# Nanobody substitutions against MadC

The target is malonyl-S-ACP:biotin-protein carboxyltransferase MadC from Malonomonas rubra.

Target sequence: AKWTELQDKSFLEATARERAVGIVDEGTFTEFCGPFDKIYSPHLPLMGEAIEYDDGLVAGVGKIGKKPIFVISQEGRFIGGSIGEVSGAKMVKTIQLASDLYEEMVSEKPDLPEEMRPAVVISFETGGVRLHEANAGLLAHAEVMDQIQNCRGRVPIISLIGSRVGCFGGMGFVAAATDVIIMSQFGRLGLTGPEVIEQEMGKDEFDASDRALVYRTTGGKHKYIIGDCNYLAADSIRSFRETTTAVLQKPMEEIETFRRIGSMEKIKEQIELVKLSVSLKPKDSMDVWAHAGNENPESLINMTLDEFLAQAKRLKA

Starting nanobody: EVQLVESGGGVVQPGRSLRLSCAASGFTFSRYGMHWVRQAPGKGLEWIGNIYHSGRTFYNPSLKSLVTISRDDSTNTLYLQMNSLRAEDTAIYYCAKGTPLYEALTQGRSFDYWGKGTLVTVSS

Backbone model:
Amino acid sequence: AKWTELQDKSFLEATARERAVGIVDEGTFTEFCGPFDKIYSPHLPLMGEAIEYDDGLVAGVGKIGKKPIFVISQEGRFIGGSIGEVSGAKMVKTIQLASDLYEEMVSEKPDLPEEMRPAVVISFETGGVRLHEANAGLLAHAEVMDQIQNCRGRVPIISLIGSRVGCFGGMGFVAAATDVIIMSQFGRLGLTGPEVIEQEMGKDEFDASDRALVYRTTGGKHKYIIGDCNYLAADSIRSFRETTTAVLQKPMEEIETFRRIGSMEKIKEQIELVKLSVSLKPKDSMDVWAHAGNENPESLINMTLDEFLAQAKRLKA
Amino acid sequence: EVQLVESGGGVVQPGRSLRLSCAASGFTFSRYGMHWVRQAPGKGLEWIGNIYHSGRTFYNPSLKSLVTISRDDSTNTLYLQMNSLRAEDTAIYYCAKGTPLYEALTQGRSFDYWGKGTLVTVSS
Repeated sequence: AKWTELQDKSFLEATARERAVGIVDEGTFTEFCGPFDKIYSPHLPLMGEAIEYDDGLVAGVGKIGKKPIFVISQEGRFIGGSIGEVSGAKMVKTIQLASDLYEEMVSEKPDLPEEMRPAVVISFETGGVRLHEANAGLLAHAEVMDQIQNCRGRVPIISLIGSRVGCFGGMGFVAAATDVIIMSQFGRLGLTGPEVIEQEMGKDEFDASDRALVYRTTGGKHKYIIGDCNYLAADSIRSFRETTTAVLQKPMEEIETFRRIGSMEKIKEQIELVKLSVSLKPKDSMDVWAHAGNENPESLINMTLDEFLAQAKRLKA
Repeated sequence: EVQLVESGGGVVQPGRSLRLSCAASGFTFSRYGMHWVRQAPGKGLEWIGNIYHSGRTFYNPSLKSLVTISRDDSTNTLYLQMNSLRAEDTAIYYCAKGTPLYEALTQGRSFDYWGKGTLVTVSS
């Protein structure tokens, strides 16, 4: 009942814990809460005593079918979802546990069925590095990137971006490095937040308080059209769960074909697209969408999700 | 049947080093994480650390600088190197086989089999 009710909950409005529990099968989520702080045990060494609370990051493991799913879910209501020493360490260690489990399973059964292959799901909600822990936060970003590279070809990593804060700062690089990015129309993905873009370009060129403009430059529909994300989901835990499930049924070789590599070059392209959008003085991203070949860009704003996906497939073809 | 046999214990002077061994049989040693646990007289169990099948190690923070765990999969042997021994390191030292990782993470059971232990006495 409670889990079933989560399925219809808005992904945008959900808490980090609700997203984590709702993505995996009912009753399967085990949270790495307070990093096993009552005792020192073989499951706890990765978390250590420095990770005694969630620090705005929910981490754990559950299942989708037979597949173990390691979940990392950021809470934007905790210091804007900023990454500090503890949350960074939790993220790094959770990804490492997924690769450890894969290696254990393959050592026991070298022809491991794809349906049993462990995966990582990261639900982003962050504005970036925590200012008072900036050095530790930056180190954590590098360590997460190392773990993502370690997982390539072995453990698929799926990014979910549909939360209120979005995915900005260094975590934009992290998301770009994962195998698959799923966004909702309310999800936002970018290297810097809208206010930083406004400061760099000037308010006349980019008005960060203009919500329609912000969504047209960082939002899920725009990101899907330009290929920065792979899938677009409705704003519900059910839709993100169903999309994640469908992706994870694919063989690892196919999942790898979705990966975005060379993220620095892509970030430069995003900056240039933002500059172009401002220089054209467009009403919205519709002029950019028209440059991509959509003959009726205004209609994309008002389409249902299904209608949008059908139209968008033709634009990407 | 799973068997774990510790050896290398005995009386040792403070400040000295000691290496314990654990001979494993009855399971595919290379597939499992292995652990060291100790129990000082009149005290509860204290987890020392583990080593995954990959060779990656993790230690109790209070002991991290004093111990090293290693494994030799070709001889099915687990090792514990202890340095700068103190009187408070006097304990029975046990080798333990780790529960498979997913079950360990979800069920809270850390060990499924234990050895009988080897006594280490640190005294002059």

The site includes an acidic helix of the target (Asp100, Glu103, Glu104, Glu108), a hydrophobic patch (Phe32, Val61, Phe70, Leu101) and the stretch from Tyr40 to Glu49. Numbering is sequential along each chain, with no antibody scheme, and every substitution is in the binder. All structures and outcomes are computed rather than measured, so each statement about binding is a prediction.

## 1. Arg31His + His53Tyr + Arg56Trp

Arg31 in CDR1 rests against target Ser107. In CDR2, His53 grazes the acidic helix and Arg56 forms a salt bridge with target Asp100. Owing to these substitutions, the complex is predicted to weaken.

No reliable pose emerges. Losing the salt bridge is a plausible cause, but the three effects cannot be separated. The starting design stays.

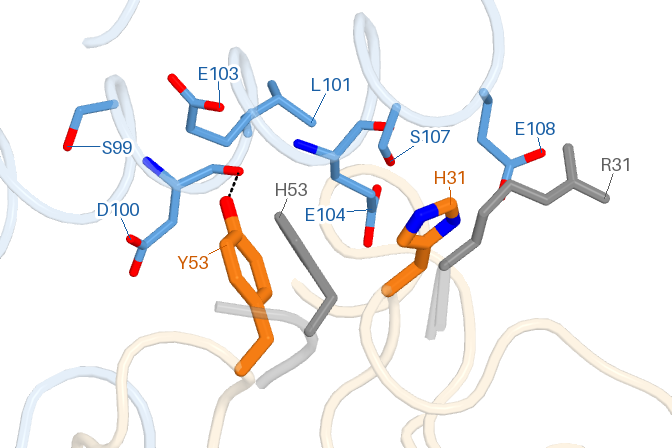
His53Tyr and Arg31His near target Glu103, Glu104 and Ser107, with old side chains gray, new ones orange and target residues blue. Only one of the repeated predictions is pictured each time, with dashes for its possible hydrogen bonds; the text counts only contacts that most of the models share.

## 2. Arg31Ser + Gly33Trp + Gln107Lys

Arg31 touches target Ser107, while Gly33 in CDR1 and Gln107 in CDR3 have no lasting contacts. The prediction for this trio on the target: a large improvement.

The pose shifts, Ser31 hydrogen-bonds to target Ser107, and Trp33 lies against target Tyr40. Lys107 finds no steady partner. An aromatic ring in place of glycine may bury more surface, though its share is unknown. All three carry forward.

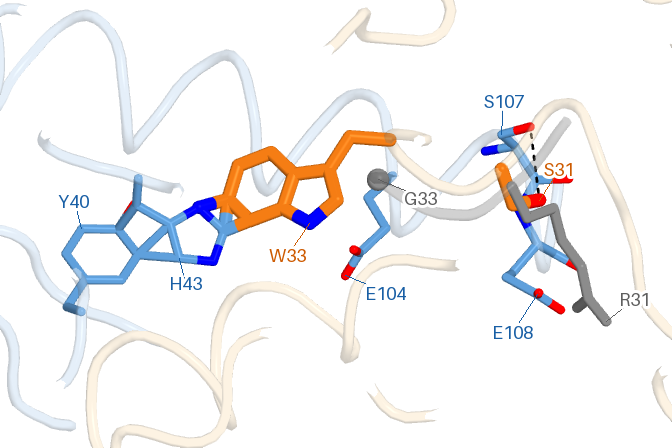
Arg31Ser and Gly33Trp with target Tyr40, His43 and Ser107.

## 3. Trp33Tyr + His35Gly + Asn50Tyr

Trp33 contacts target Tyr40; His35 in CDR1 and Asn50 in CDR2 do not steadily engage the target. When these substitutions are applied, binding is expected to weaken sharply.

The modelled placement is too uncertain for contacts to explain the drop. Glycine at 35 might remove support beneath the binding loops. The mutant is discarded.

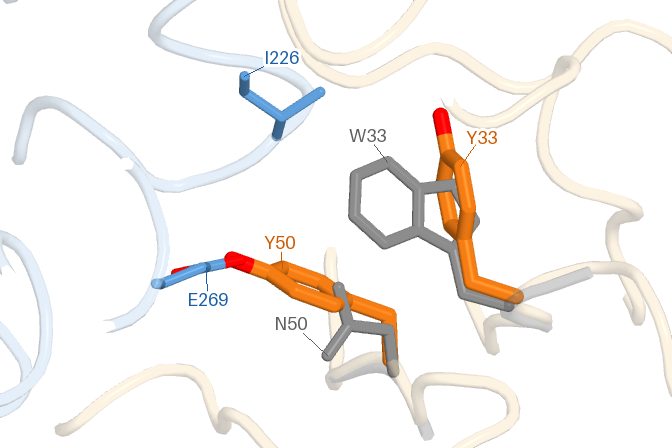
Trp33Tyr and Asn50Tyr with target Ile226 and Glu269, the previous binder overlaid on the new pose.

## 4. Phe27Tyr + Trp33Tyr + Asn50Tyr

Trp33 again starts against target Tyr40, with Phe27 in CDR1 and Asn50 unengaged. This mutant's predicted affinity is higher than that of the best design so far.

Tyr33 hydrogen-bonds to target Asp100, Tyr50 brushes target Leu46, and Tyr27 has no stable contact. A hydroxyl donor suits the carboxylate and may contribute. Mutant 3 shares Tyr33 and Tyr50, which casts suspicion on His35Gly, although position 27 also differs. All three substitutions are kept.

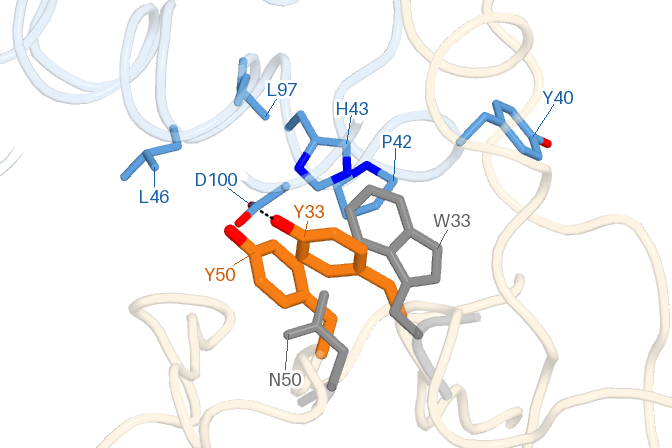
Trp33Tyr and Asn50Tyr with target Tyr40, Leu46 and Asp100.

## 5. Tyr27Phe + His53Lys

Tyr27 has no steady partner, and His53 now hydrogen-bonds to target Glu103. What this pair does to predicted binding is weaken it greatly.

No dependable pose results. Lysine would seem to complement an acidic helix, so histidine's shape and bonding geometry may matter more than charge. Neither change is kept.

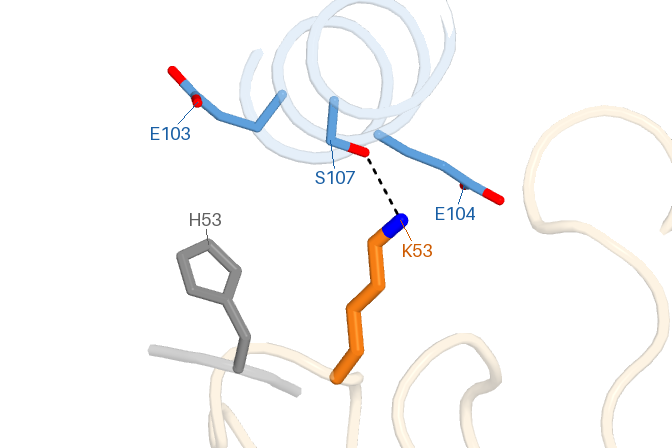
His53Lys with target Glu103, Glu104 and Ser107.

## 6. Tyr27Phe + Thr106Gln

The same reversion at 27 accompanies a change to CDR3's Thr106, which lightly touches target Thr30 and Val61. Owing to the pair, the modelled complex weakens severely.

The binder cannot be placed with confidence, leaving the cause open. Glutamine may be too long for this spot. The best design so far remains mutant 4.

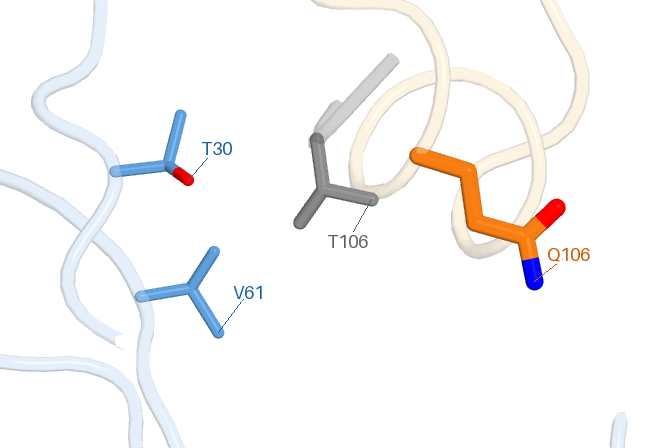
Thr106Gln with target Thr30 and Val61.

## 7. Tyr27Phe + Thr28Ile

Beside the unengaged Tyr27, CDR1's Thr28 skims target Ser107 and Glu108. The computed effect on target binding: probable impairment.

Ile28 leans against target Glu108. Contacts appear elsewhere, including a hydrogen bond from binder Tyr52 to the backbone of target Glu104, but His53 loses its bond to target Glu103. That loss, and a nonpolar group beside a carboxylate, may outweigh the gains. The pair is dropped.

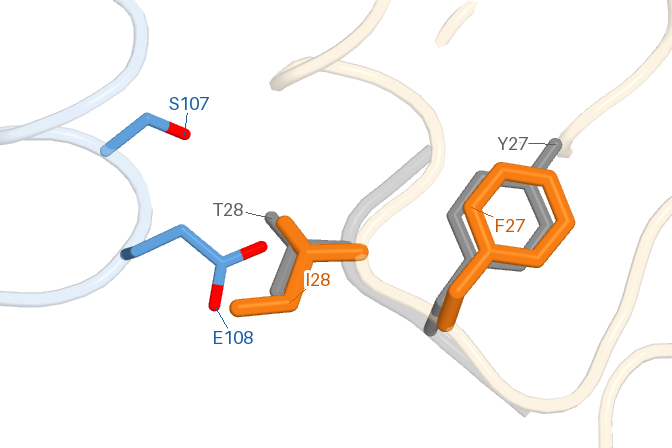
Thr28Ile and Tyr27Phe with target Ser107 and Glu108.

## 8. Tyr27Phe + His53Gln + Gly98Ser

His53 bonds to target Glu103, while Tyr27 and CDR3's Gly98 lack persistent contacts. When the three are replaced, predicted binding falls steeply.

The binder shifts, and Gln53 hydrogen-bonds to target Glu104 instead. Binder Tyr32 and Tyr33 lose their bonds to target Glu108 and Asp100, respectively. New packing around target Pro42, His43 and Leu46 apparently fails to repay the disrupted network. Nothing carries forward.

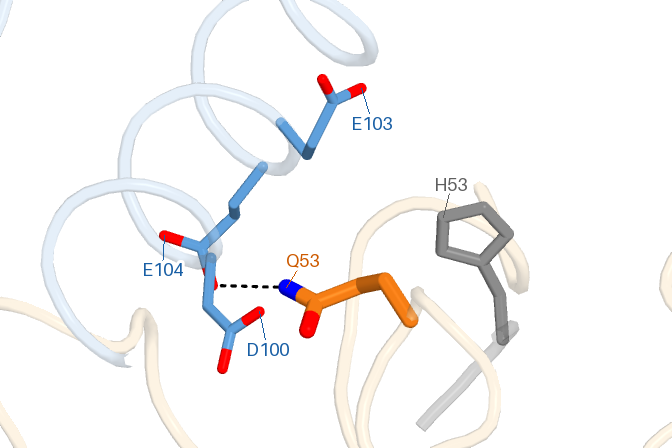
His53Gln with target Asp100, Glu103 and Glu104.

## 9. Tyr27Phe + Thr28Arg + Phe58Glu

Tyr27 is unengaged, Thr28 just reaches target Ser107 and Glu108, and CDR2's Phe58 lies against target Glu49. Relative to the best design so far, predicted affinity is higher.

Arg28 forms a salt bridge with target Glu108, which binder Tyr32 no longer packs against. Glu58 makes glancing contact with target Gly48 and Lys93. Charge pairing that isoleucine could not offer is a likely benefit, though Glu58 may also help. All three are kept. Phe27 is tolerated here, suggesting that its companion substitutions drive the losses in mutants 5 to 8.

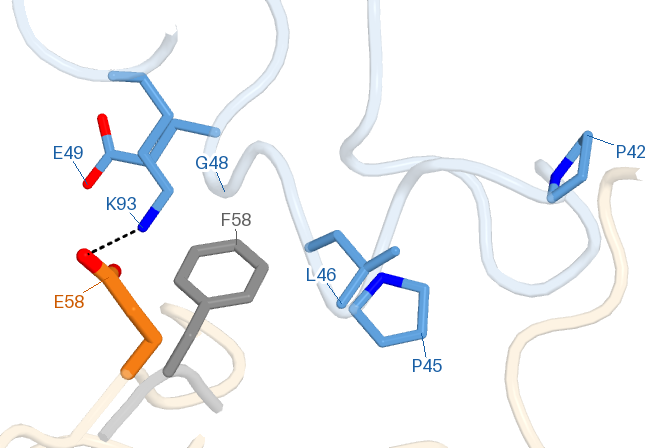
Phe58Glu with target Gly48, Glu49 and Lys93.

## 10. Ser31Lys + Ala104Ile

Ser31 hydrogen-bonds to target Ser107 and Glu108, and CDR3's Ala104 grazes target Leu46. What these substitutions do to modelled binding is weaken it substantially.

Lys31 gains a salt bridge to target Glu108, and Ile104 presses on target Leu46. However, serine's hydrogen bonds disappear, and binder Tyr32 loses its hold on target Glu104 and Glu108. Either larger side chain could be unsettling CDR1. Both are rejected.

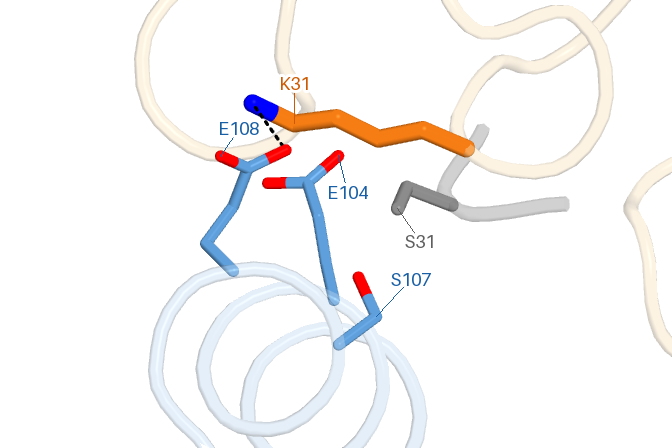
Ser31Lys with target Glu104, Ser107 and Glu108.

## 11. Ser110Ala

Ser110 in CDR3 hydrogen-bonds to the backbone of target Pro42. With this substitution, the complex is predicted to stay about as strong as before.

Ala110 makes no lasting contact. The lost bond probably offers little over bonding to water. Ser110 stays.

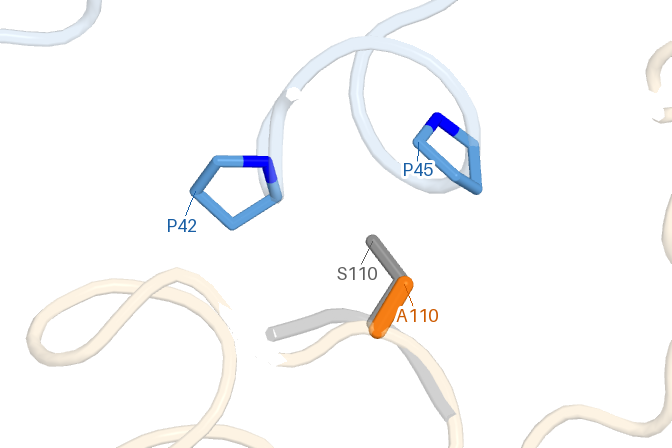
Ser110Ala with target Pro42 and Pro45.

## 12. Tyr32His

Tyr32 in CDR1 rests on target Glu104 and hydrogen-bonds to target Glu108. The prediction for histidine here: probable impairment.

His32 only skims Glu108. Packing grows around target Pro42 and His43, while binder Ser31 and His53 lose their bonds to target Ser107 and Glu103, respectively. Tyrosine's longer reach seems to help align its neighbours along the helix, and Tyr32 is retained.

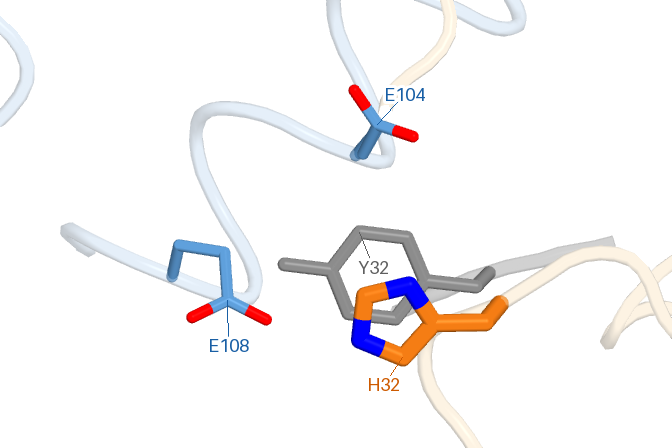
Tyr32His with target Glu104 and Glu108.

## 13. Gly98His + Ser110Ala

Gly98 has no regular partner, and Ser110 bonds to the backbone of target Pro42. When both are replaced, binding is expected to remain roughly unchanged.

His98 meets target Leu46, and Ala110 disengages. Target Lys93 loses its hydrogen bond with binder Tyr50 but also escapes the nearby positive charge of binder Arg56. These effects may cancel. The pair is not adopted.

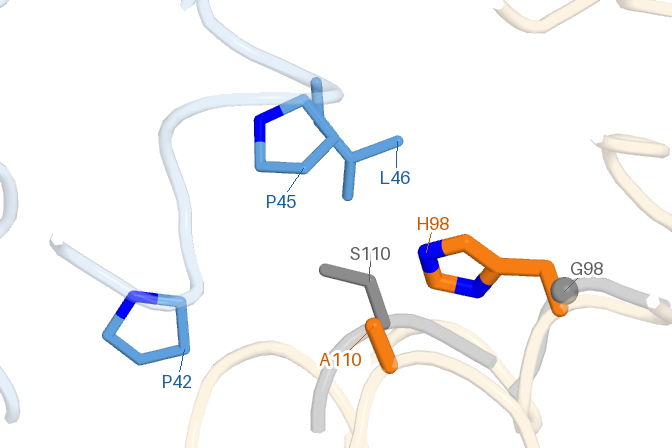
Ser110Ala and Gly98His with target Pro42, Pro45 and Leu46.

## 14. Tyr50Asn + Ser110Ala

Tyr50 sits against target Pro45 and hydrogen-bonds to target Lys93, while Ser110 bonds to target Pro42's backbone. This mutant's predicted affinity is lower than that of the best design so far.

Asn50 only brushes target Pro42 and Leu46. Ala110 settles against target Tyr40 to Pro42, but binder Tyr52 and His53 lose their bonds to target Glu103. Since Ser110Ala alone is neutral, removing Tyr50 is the likelier cause. Neither change is kept.

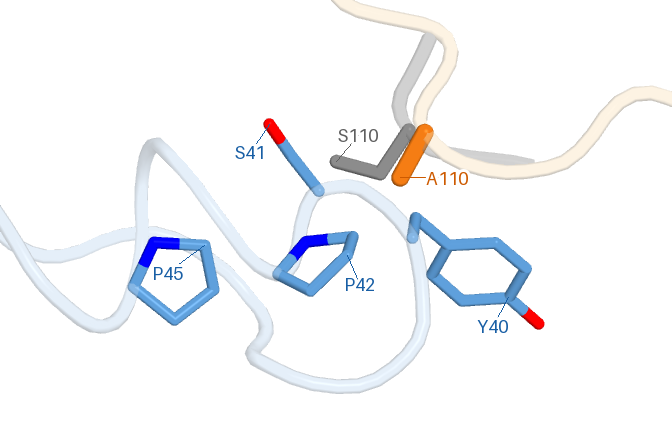
Ser110Ala with target Tyr40, Ser41 and Pro42.

## What the predictions favor

The overall best is mutant 9, which differs from the start by Thr28Arg + Arg31Ser + Gly33Tyr + Asn50Tyr + Phe58Glu + Gln107Lys. Its predicted binding is far better than the starting design's, with moderate confidence in the interface.

Final nanobody: EVQLVESGGGVVQPGRSLRLSCAASGFRFSSYYMHWVRQAPGKGLEWIGYIYHSGRTEYNPSLKSLVTISRDDSTNTLYLQMNSLRAEDTAIYYCAKGTPLYEALTKGRSFDYWGKGTLVTVSS

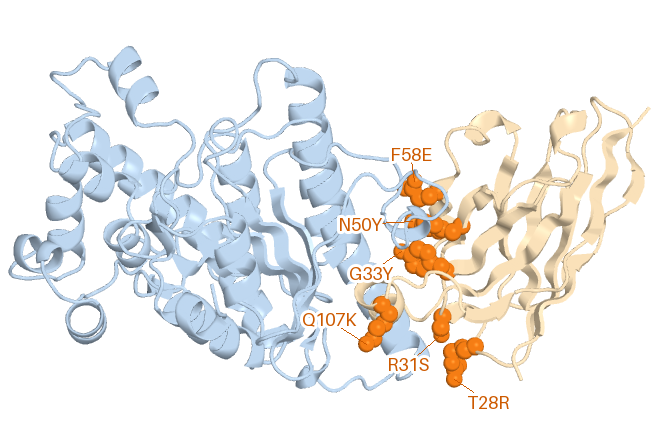
The final complex, with the target pale blue, the binder pale orange and side chains that differ from the start as orange spheres.

Along the acidic helix, the predictions favor hydrogen-bond donors of suitable reach and well-placed arginines. Binder Arg28, the small Ser31 and Tyr32 converge on target Glu108. Binder Tyr33 and Arg56 engage target Asp100, while Tyr52 and His53 bond to target Glu103.

Elsewhere the models favor aromatic and aliphatic packing. Binder Trp47 and Tyr50 cover target Pro45, and CDR3's Leu101, Tyr102 and Leu105 occupy the hydrophobic patch. Of these, only position 50 is tested by substitution. Binder position 110 accepts serine or alanine.

The predictions argue against shortening binder Tyr32 or Tyr50. With less certainty, since the changes come in groups, they also disfavor replacing His53 or introducing Ile28, Gly35, Gln106, or Lys31 with Ile104. Even on this acidic surface, an added salt bridge is not expected to help if it breaks up the surrounding hydrogen bonds.